# Designing a nanobody against a BrnT family toxin

The target is a BrnT family toxin from Coriobacteriales.

Target sequence: MKEDYEFEWDSEKAKTNSHKHGISFPEAETIWDDPQALEVHLVSDPEDRWAIIGRTAKDCYLTAIFTWRDSRIRIISARKSTKKEIDSYEKYQ

Starting nanobody, numbered sequentially along the chain: QVQLVESGGGLVQAGGSLKVSCAASGRTVDDLDTAWFRQAPGKEREFVSGIYFLGLINYADSVKGRFTISRDNTKNTVSLQMDSLKPEDTAVYYCAADEPSRIGRGVRIKWEYWGQGTQVTVSS

Backbone model:
């Protein structure tokens, strides 16, 4: 059963991300619908961050950095996944 | 079973550099979440830097720009290059590792494996 996630982001960071990586944050939201997605905890201070790698609705491998704001997912950045990330995605199934 | 052994600690003058290394056995470091923590006398253990199984890297704010974490799959080591050292960097440095998170949301790293630590002392 899919979780019903709510998303947010800084609009200026979304624009910068799109120019730099060619990836829109709305497209990145669909990573969270991938039941095979891998989520990595990144120890950080003052707030923890997370990375998620998975396939989008367009069947592309993306890696997103995010944090939790209450029950909402705040997308910080998103880009095409590296070969190492894709290999890990396939290995840890 | 994963075993971790730190090395490379020592005494260094403020402003100097030092590299600590963590040799892993039992698993390939490329398949683990790994991190460096440190503990100064009378203080709680604190996160320094992590390099994760996906290849992502992060740093505590207090060391960002001065320390560099790296992974060498040939030697099966994780290293921390420490530049521009300050007396407040004096601590026992610990290597830690954990299995990657299972597929699922919100699973935090538990840091199951720890080395014995290596002392780094930065003199004024």
């Amino acid at each position: 059963m899919k979780e019903d996630y709510e998303f947010e982001w800084d609009s200026e960071k979304a624009k910068t991300n799109s120019h730099k990586h060619g990836i829109s944050f709305p497209e990145a939201e669909t990573i969270w619908d991938d039941p095979q997605a891998l989520e990595v905890h990144l120890v950080s201070d003052p707030e923890d961050r997370w990375a998620i790698i998975g396939r989008t609705a367009k069947d592309c491998y993306l890696t997103a950095i995010f944090t939790w704001r209450d029950s909402r997912i705040r997308i910080i950045s998103a880009r095409k996944s590296t070969k190492k990330e894709i290999d890990s995605y396939e290995k840890y199934q | 079973q994963v075993q971790l052994v730190e090395s490379g600690g020592g005494l260094v003058q403020a402003g100097g550099s030092l590299k600590v290394s963590c040799a892993a056995s039992g698993r390939t470091v490329d398949d683990l979440d790994t991190a460096w923590f440190r503990q100064a006398p009378g203080k709680e253990r604190e996160f320094v830097s992590g390099i994760y199984f996906l290849g992502l890297i992060n740093y505590a704010d207090s060391v960002k720009g001065r320390f560099t974490i790296s992974r060498d799959n040939t030697k099966n080591t994780v290293s921390l290059q420490m530049d521009s050292l300050k007396p407040e960097d004096t601590a026992v440095y610990y290597c830690a590792a954990d299995e990657p998170s299972r597929i699922g949301r919100g699973v935090r790293i538990k840091w199951e494996y720890w080395g014995q630590g290596t002392q780094v002392t930065v003199s004024s």

All structures and binding effects described here come from computation, not experiment.

## 1. L54I + D98R + I109V

This variant is predicted to bind more tightly than the starting nanobody and becomes the parent sequence. In CDR3, D98 had no lasting contact, whereas R98 hydrogen-bonds to target H41, including its backbone. V109 gives up the backbone hydrogen bond that I109 made to H41. In CDR2, I54 stays against target V40 but trades I53 and E85 for S88. The long arginine plausibly helps by reaching the target's strand, though the mutations cannot be credited separately.

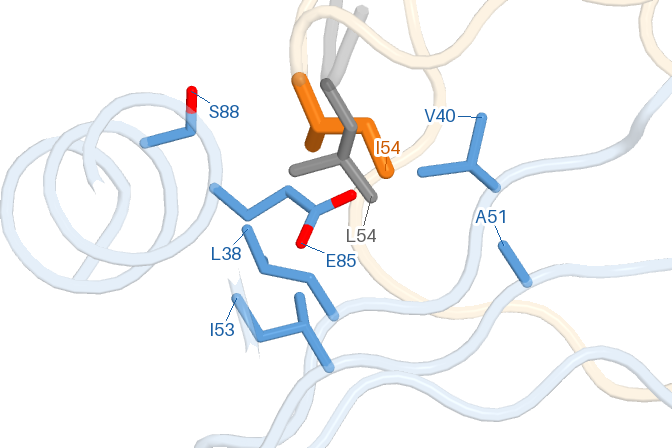
L54I is shown near target V40, I53, E85 and S88, with the old side chain gray, the new one orange and target residues blue. These views use one predicted model apiece and draw its polar contacts as dashes; a bond that most other predictions lack is treated as absent in the text.

## 2. L56W

Computed binding goes down sharply. L56 in CDR2 rests on target L42. Tryptophan keeps that contact, adds target A51, T63, I65 and E85, and hydrogen-bonds to E85, while binder R102 leaves target Y92. The indole may be too bulky to sit here without straining the rest of the interface. More contacts need not mean a better fit.

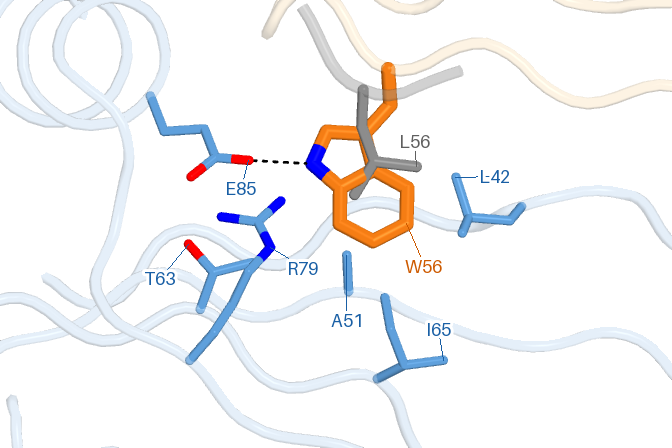
L56W is shown with target L42, A51, T63, I65 and E85.

## 3. F53P

The modelled interaction gets much weaker. F53 in CDR2 lies against target L38, V40 and Y92, a hydrophobic patch well suited to an aromatic ring. Proline abandons it and only grazes target K84 and S88. Binder Y52 rearranges its contacts, and binder D31 loses its salt bridge to target K91. Both the missing ring and proline's constraint on the backbone probably contribute.

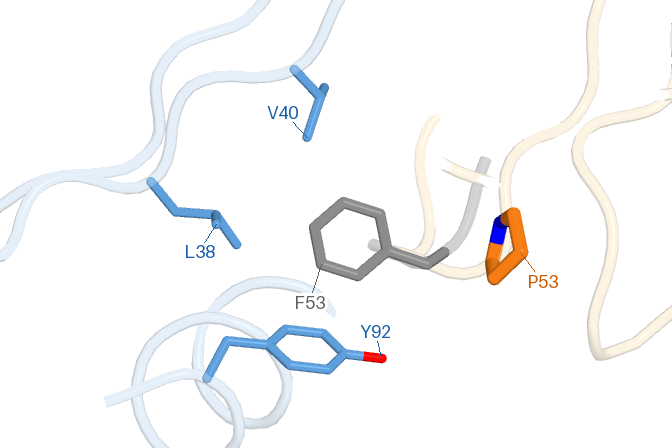
F53P is shown with target L38, V40 and Y92.

## 4. D31S + Y52N + R98K

These mutations are predicted to diminish binding, and the nanobody settles in a different position. S31 in CDR1 cannot keep the salt bridge to target K91. N52 in CDR2 hydrogen-bonds to the backbone of target H41, but loses the tyrosine's contacts with V40, L42 and V43. K98 still bonds to H41, though no longer to its backbone. Any of these losses could matter.

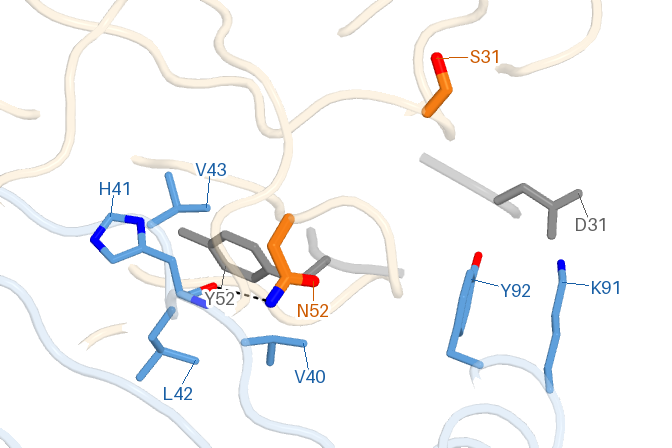
Y52N and D31S are shown with target V40, H41, L42, V43 and K91.

## 5. I54W + W111G

Computed binding drops steeply, and the nanobody can no longer be placed reliably on the target. In the parent sequence, I54 touches target V40 and S88, and W111 in CDR3 covers target V43. Crowding at position 54 and the loss of a large hydrophobic surface at 111 are both possible causes, but there are no trustworthy new contacts to interpret.

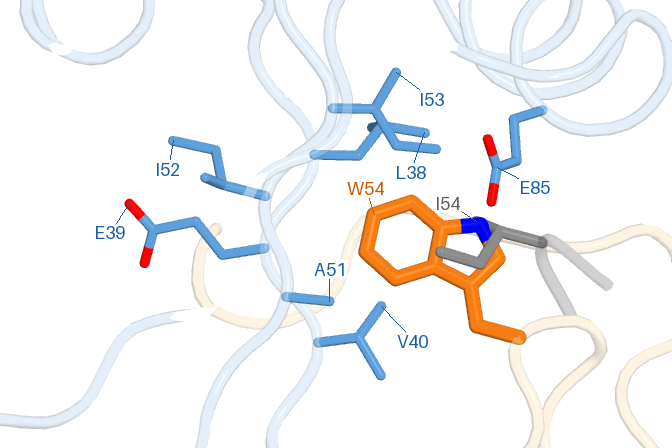
I54W is shown with target L38, V40, A51, I53 and E85.

## 6. G106P

Proline here is predicted to weaken binding. G106 in CDR3 only brushes target W50 and W68, while P106 nestles against both. The added contact does not explain the result. Glycine may allow a loop shape that the rigid proline ring disfavors.

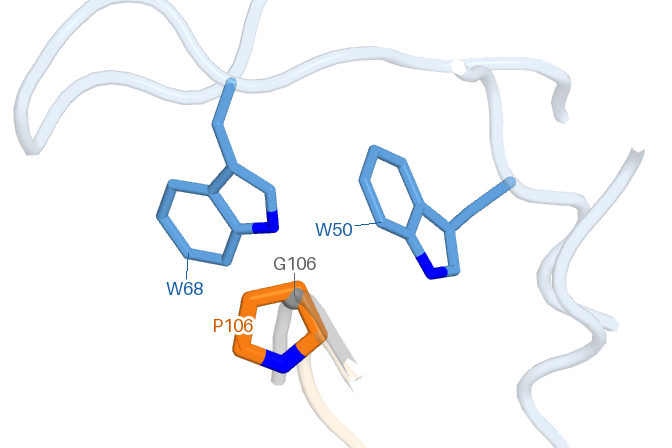
G106P is shown with target W50 and W68.

## 7. L56I + G104L + G106L

The variant is predicted to bind more weakly. I56 touches target L42 just as leucine did. In CDR3, L104 merely skims target E39, and L106 does the same at W50 and W68. The leucines thus cost glycine's flexibility while burying little, a possible explanation, although branching at position 56 may also play a part.

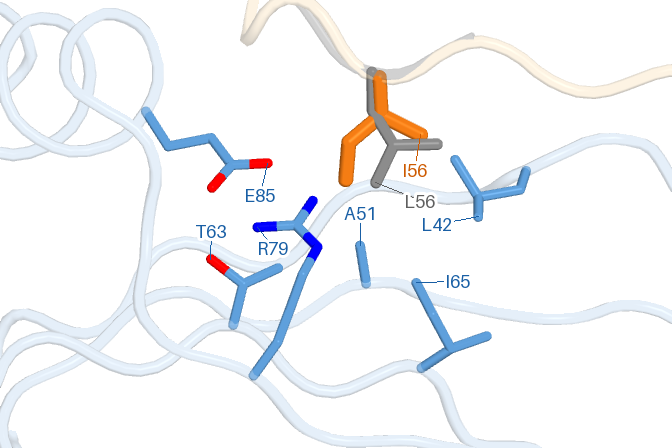
L56I is shown with target L42, A51, T63 and I65.

## 8. R98Y

Computed binding stays about the same, and the parent sequence keeps R98. Tyrosine loses the hydrogen bonds to target H41 and finds no persistent partner. Elsewhere, binder F53 gains a backbone hydrogen bond to target K84, and binder R105 bonds to the backbone of target D34. These gains may offset the loss, so the arginine's bonds do not appear indispensable.

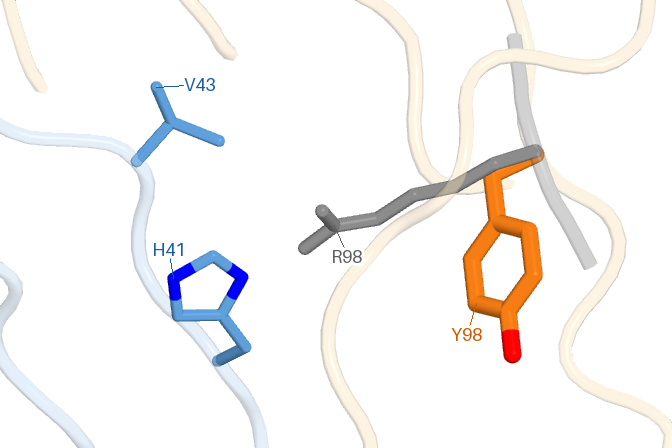
R98Y is shown with target H41 and V43.

## 9. I54F + R98A

This pair is predicted to diminish binding greatly. F54 keeps target V40 and exchanges S88 for A51, I53 and E85, while A98 is too short to bond to target H41. A ring may crowd the site between the target's strands and helix, and alanine may leave a gap at 98. Their separate effects are unknown.

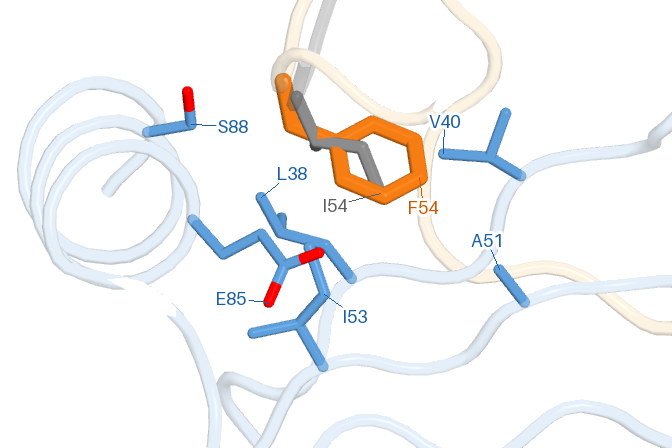
I54F is shown with target V40, A51, I53, E85 and S88.

## 10. I103V

Computed binding goes up, making this variant the parent sequence. I103 in CDR3 hardly reached target E39. V103 sits against E39 and V40 and forms a hydrogen bond with E39, backbone to backbone. Binder R102 also bonds to the backbone of target A37, and binder V109 gains a backbone hydrogen bond to target H41. Removing one carbon seems to let the loop lie closer along the target's strand.

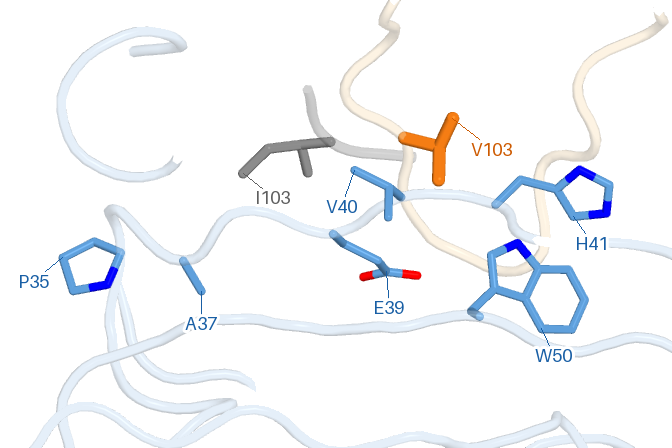
I103V is shown with target E39, V40 and H41.

## 11. I54H

Histidine is predicted to weaken binding severely. In the current parent sequence, I54 fits against target V40, I53 and S88, of which H54 retains only V40. Neighboring binder F53 loses its own contact with V40. A flat, polar ring is probably a poor match for this largely hydrophobic site. Together with the tryptophan and phenylalanine variants, this suggests a preference for a compact aliphatic side chain.

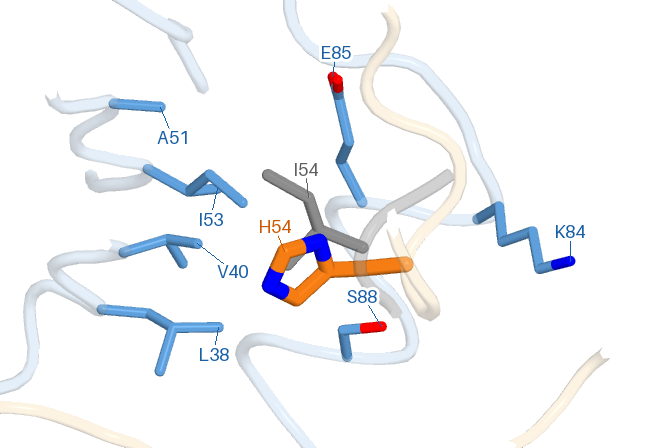
I54H is shown with target V40, I53 and S88.

## 12. R105M + V109L

The modelled interaction gets weaker. R105 in CDR3 is only loosely near target E39 and W68, whereas M105 lies against target Y5 and W68. L109 keeps the backbone hydrogen bond to target H41 but loses valine's snug contact with it. Either that poorer fit or the removal of a positive charge near acidic target residues could be responsible.

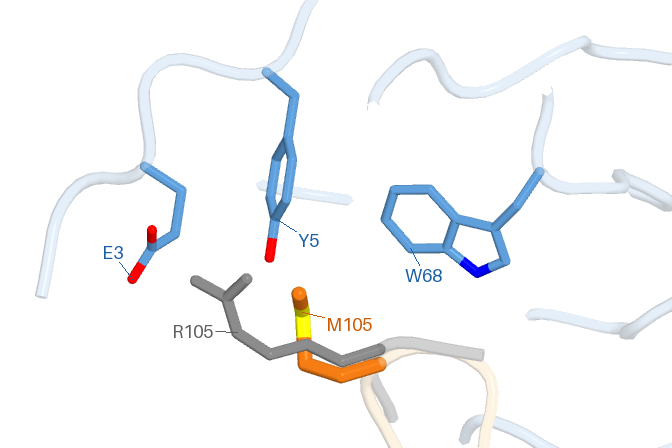
R105M is shown with target E3, Y5 and W68.

## 13. V109Y

Computed binding goes down. V109 both rests on target H41 and bonds to it through the backbone, while Y109 makes only glancing contact. Binder V103 also loses its backbone hydrogen bond with target E39. The large ring probably disturbs how CDR3 lies along the strand.

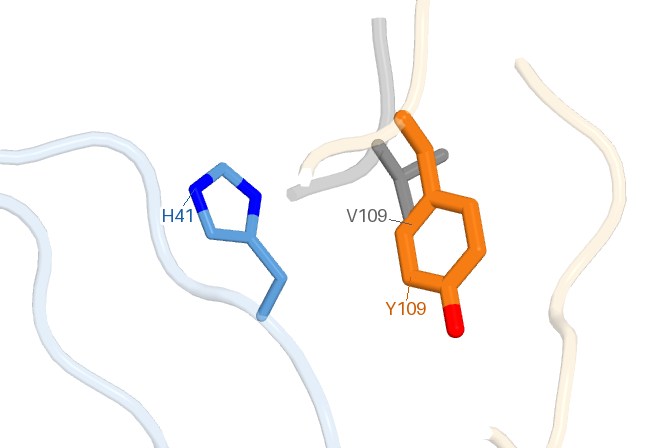
V109Y is shown with target H41.

## 14. R98S

Serine is predicted to diminish binding. R98 now hydrogen-bonds to target H41 and to the backbones of H41 and L42, and S98 holds none of these. Binder V103 also loses its bond to target E39 and its contact with V40. Since tyrosine was tolerated without hydrogen bonds, albeit in an earlier parent sequence, a large side chain at 98 may matter partly as support for CDR3.

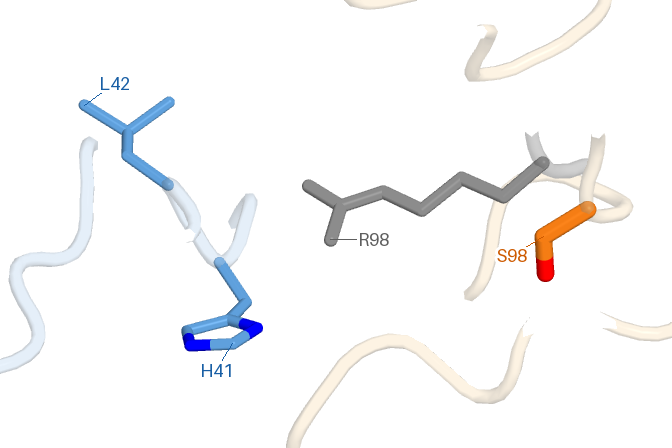
R98S is shown with target H41 and L42.

## 15. V107I

This variant is predicted to bind more weakly. Both residues at this CDR3 position make a backbone hydrogen bond to target W50, so the direct contact explains nothing. Binder V103, however, again loses its E39 bond and V40 contact. The extra carbon may act indirectly by reshaping the loop.

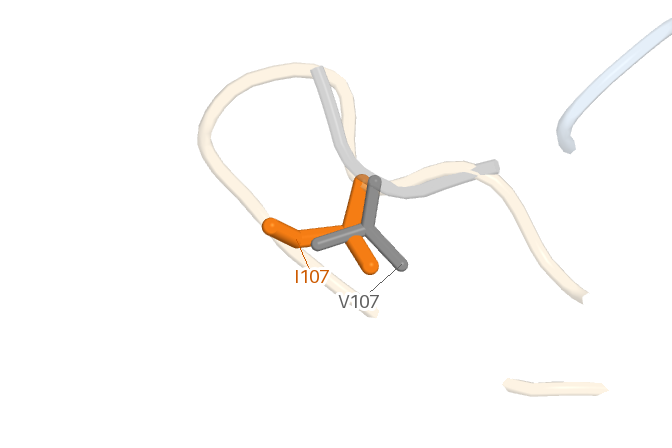
V107I is shown with no target residue close enough to be drawn.

## 16. N58L + G104S

The pair is predicted to boost binding and is carried into the parent sequence. N58 in CDR2 scarcely met target V43, whereas L58 lies against target L42, and nearby binder L56 gains contact with target I65. S104, like the glycine before it, only brushes target E39. Better hydrophobic coverage around L42 is the likelier explanation, though neither mutation is tested alone.

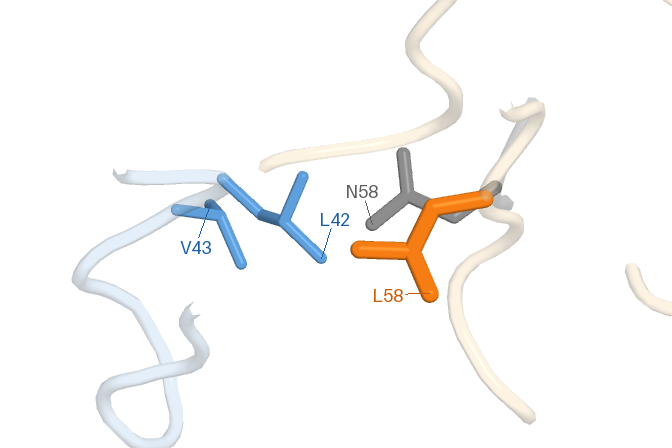
N58L is shown with target L42 and V43.

## 17. S104A

The modelled interaction is essentially unchanged, and S104 is retained. Serine and alanine both make only marginal contact with target E39, so the hydroxyl group appears to contribute little.

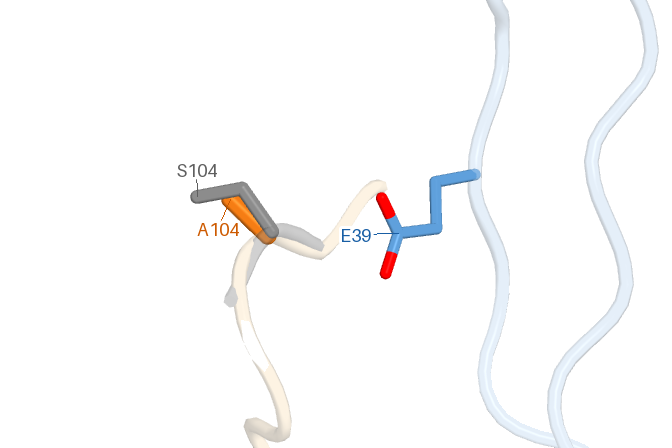
S104A is shown with target E39.

## 18. G55S + R105P

Computed binding goes down. In the current parent sequence, R105 forms a salt bridge with target E3, which proline cannot make. S55 in CDR2 presses against target K84, which glycine only approached. Meanwhile binder D30 loses its salt bridge to K84, and binder I54 comes away from target V40. Lost charge pairing and a disturbed CDR2 are both plausible causes.

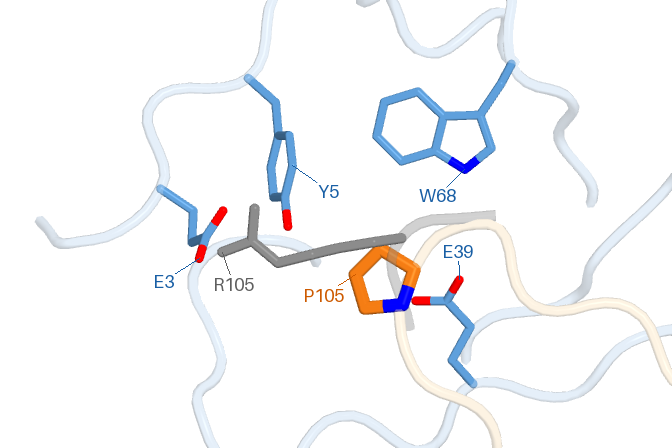
R105P is shown with target E3, Y5, E39 and W68.

## What the predictions favor

The best design is variant 16, carrying L54I + N58L + D98R + I103V + G104S + I109V. It is predicted to bind far more tightly than the starting nanobody, with a confidently modelled interface.

Final sequence: QVQLVESGGGLVQAGGSLKVSCAASGRTVDDLDTAWFRQAPGKEREFVSGIYFIGLILYADSVKGRFTISRDNTKNTVSLQMDSLKPEDTAVYYCAAREPSRVSRGVRVKWEYWGQGTQVTVSS

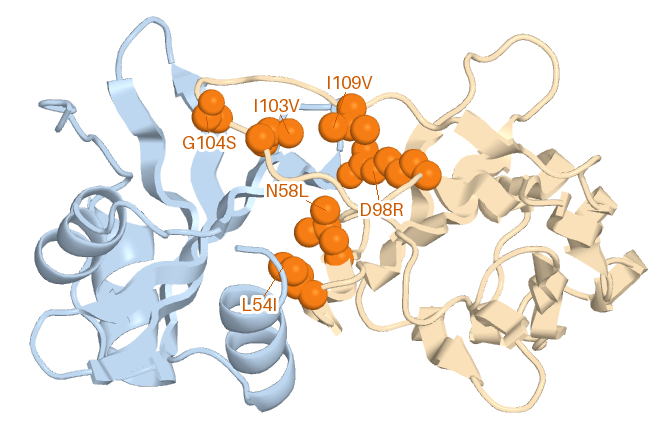
The whole final complex is shown with the target pale blue, the binder pale orange and side chains that differ from the start as orange spheres.

The predictions favor a binder that covers the target's strand from L38 to V43 with hydrophobic side chains and hydrogen-bonds along its backbone. In CDR2, that means an aromatic ring at 53 against target V40 and Y92, a compact aliphatic residue at 54 against V40 and I53, and leucines at 56 and 58 around L42, which binder Y52 also touches.

In CDR3, valines at 103, 107 and 109 suit the backbone hydrogen bonds to target E39, W50 and H41, respectively. Position 98 favors a large side chain, with arginine bonding to target H41 and L42, and position 104 accepts serine or alanine. Around this core, binder D30, R105 and R108 pair with target K84, E3 and D48, though their individual contributions are not isolated.

The changes to avoid, by these predictions, are rings at 54, tryptophan at 56, proline at 53 or 106, a small residue at 98, and side chains larger than valine at 103, 107 or 109.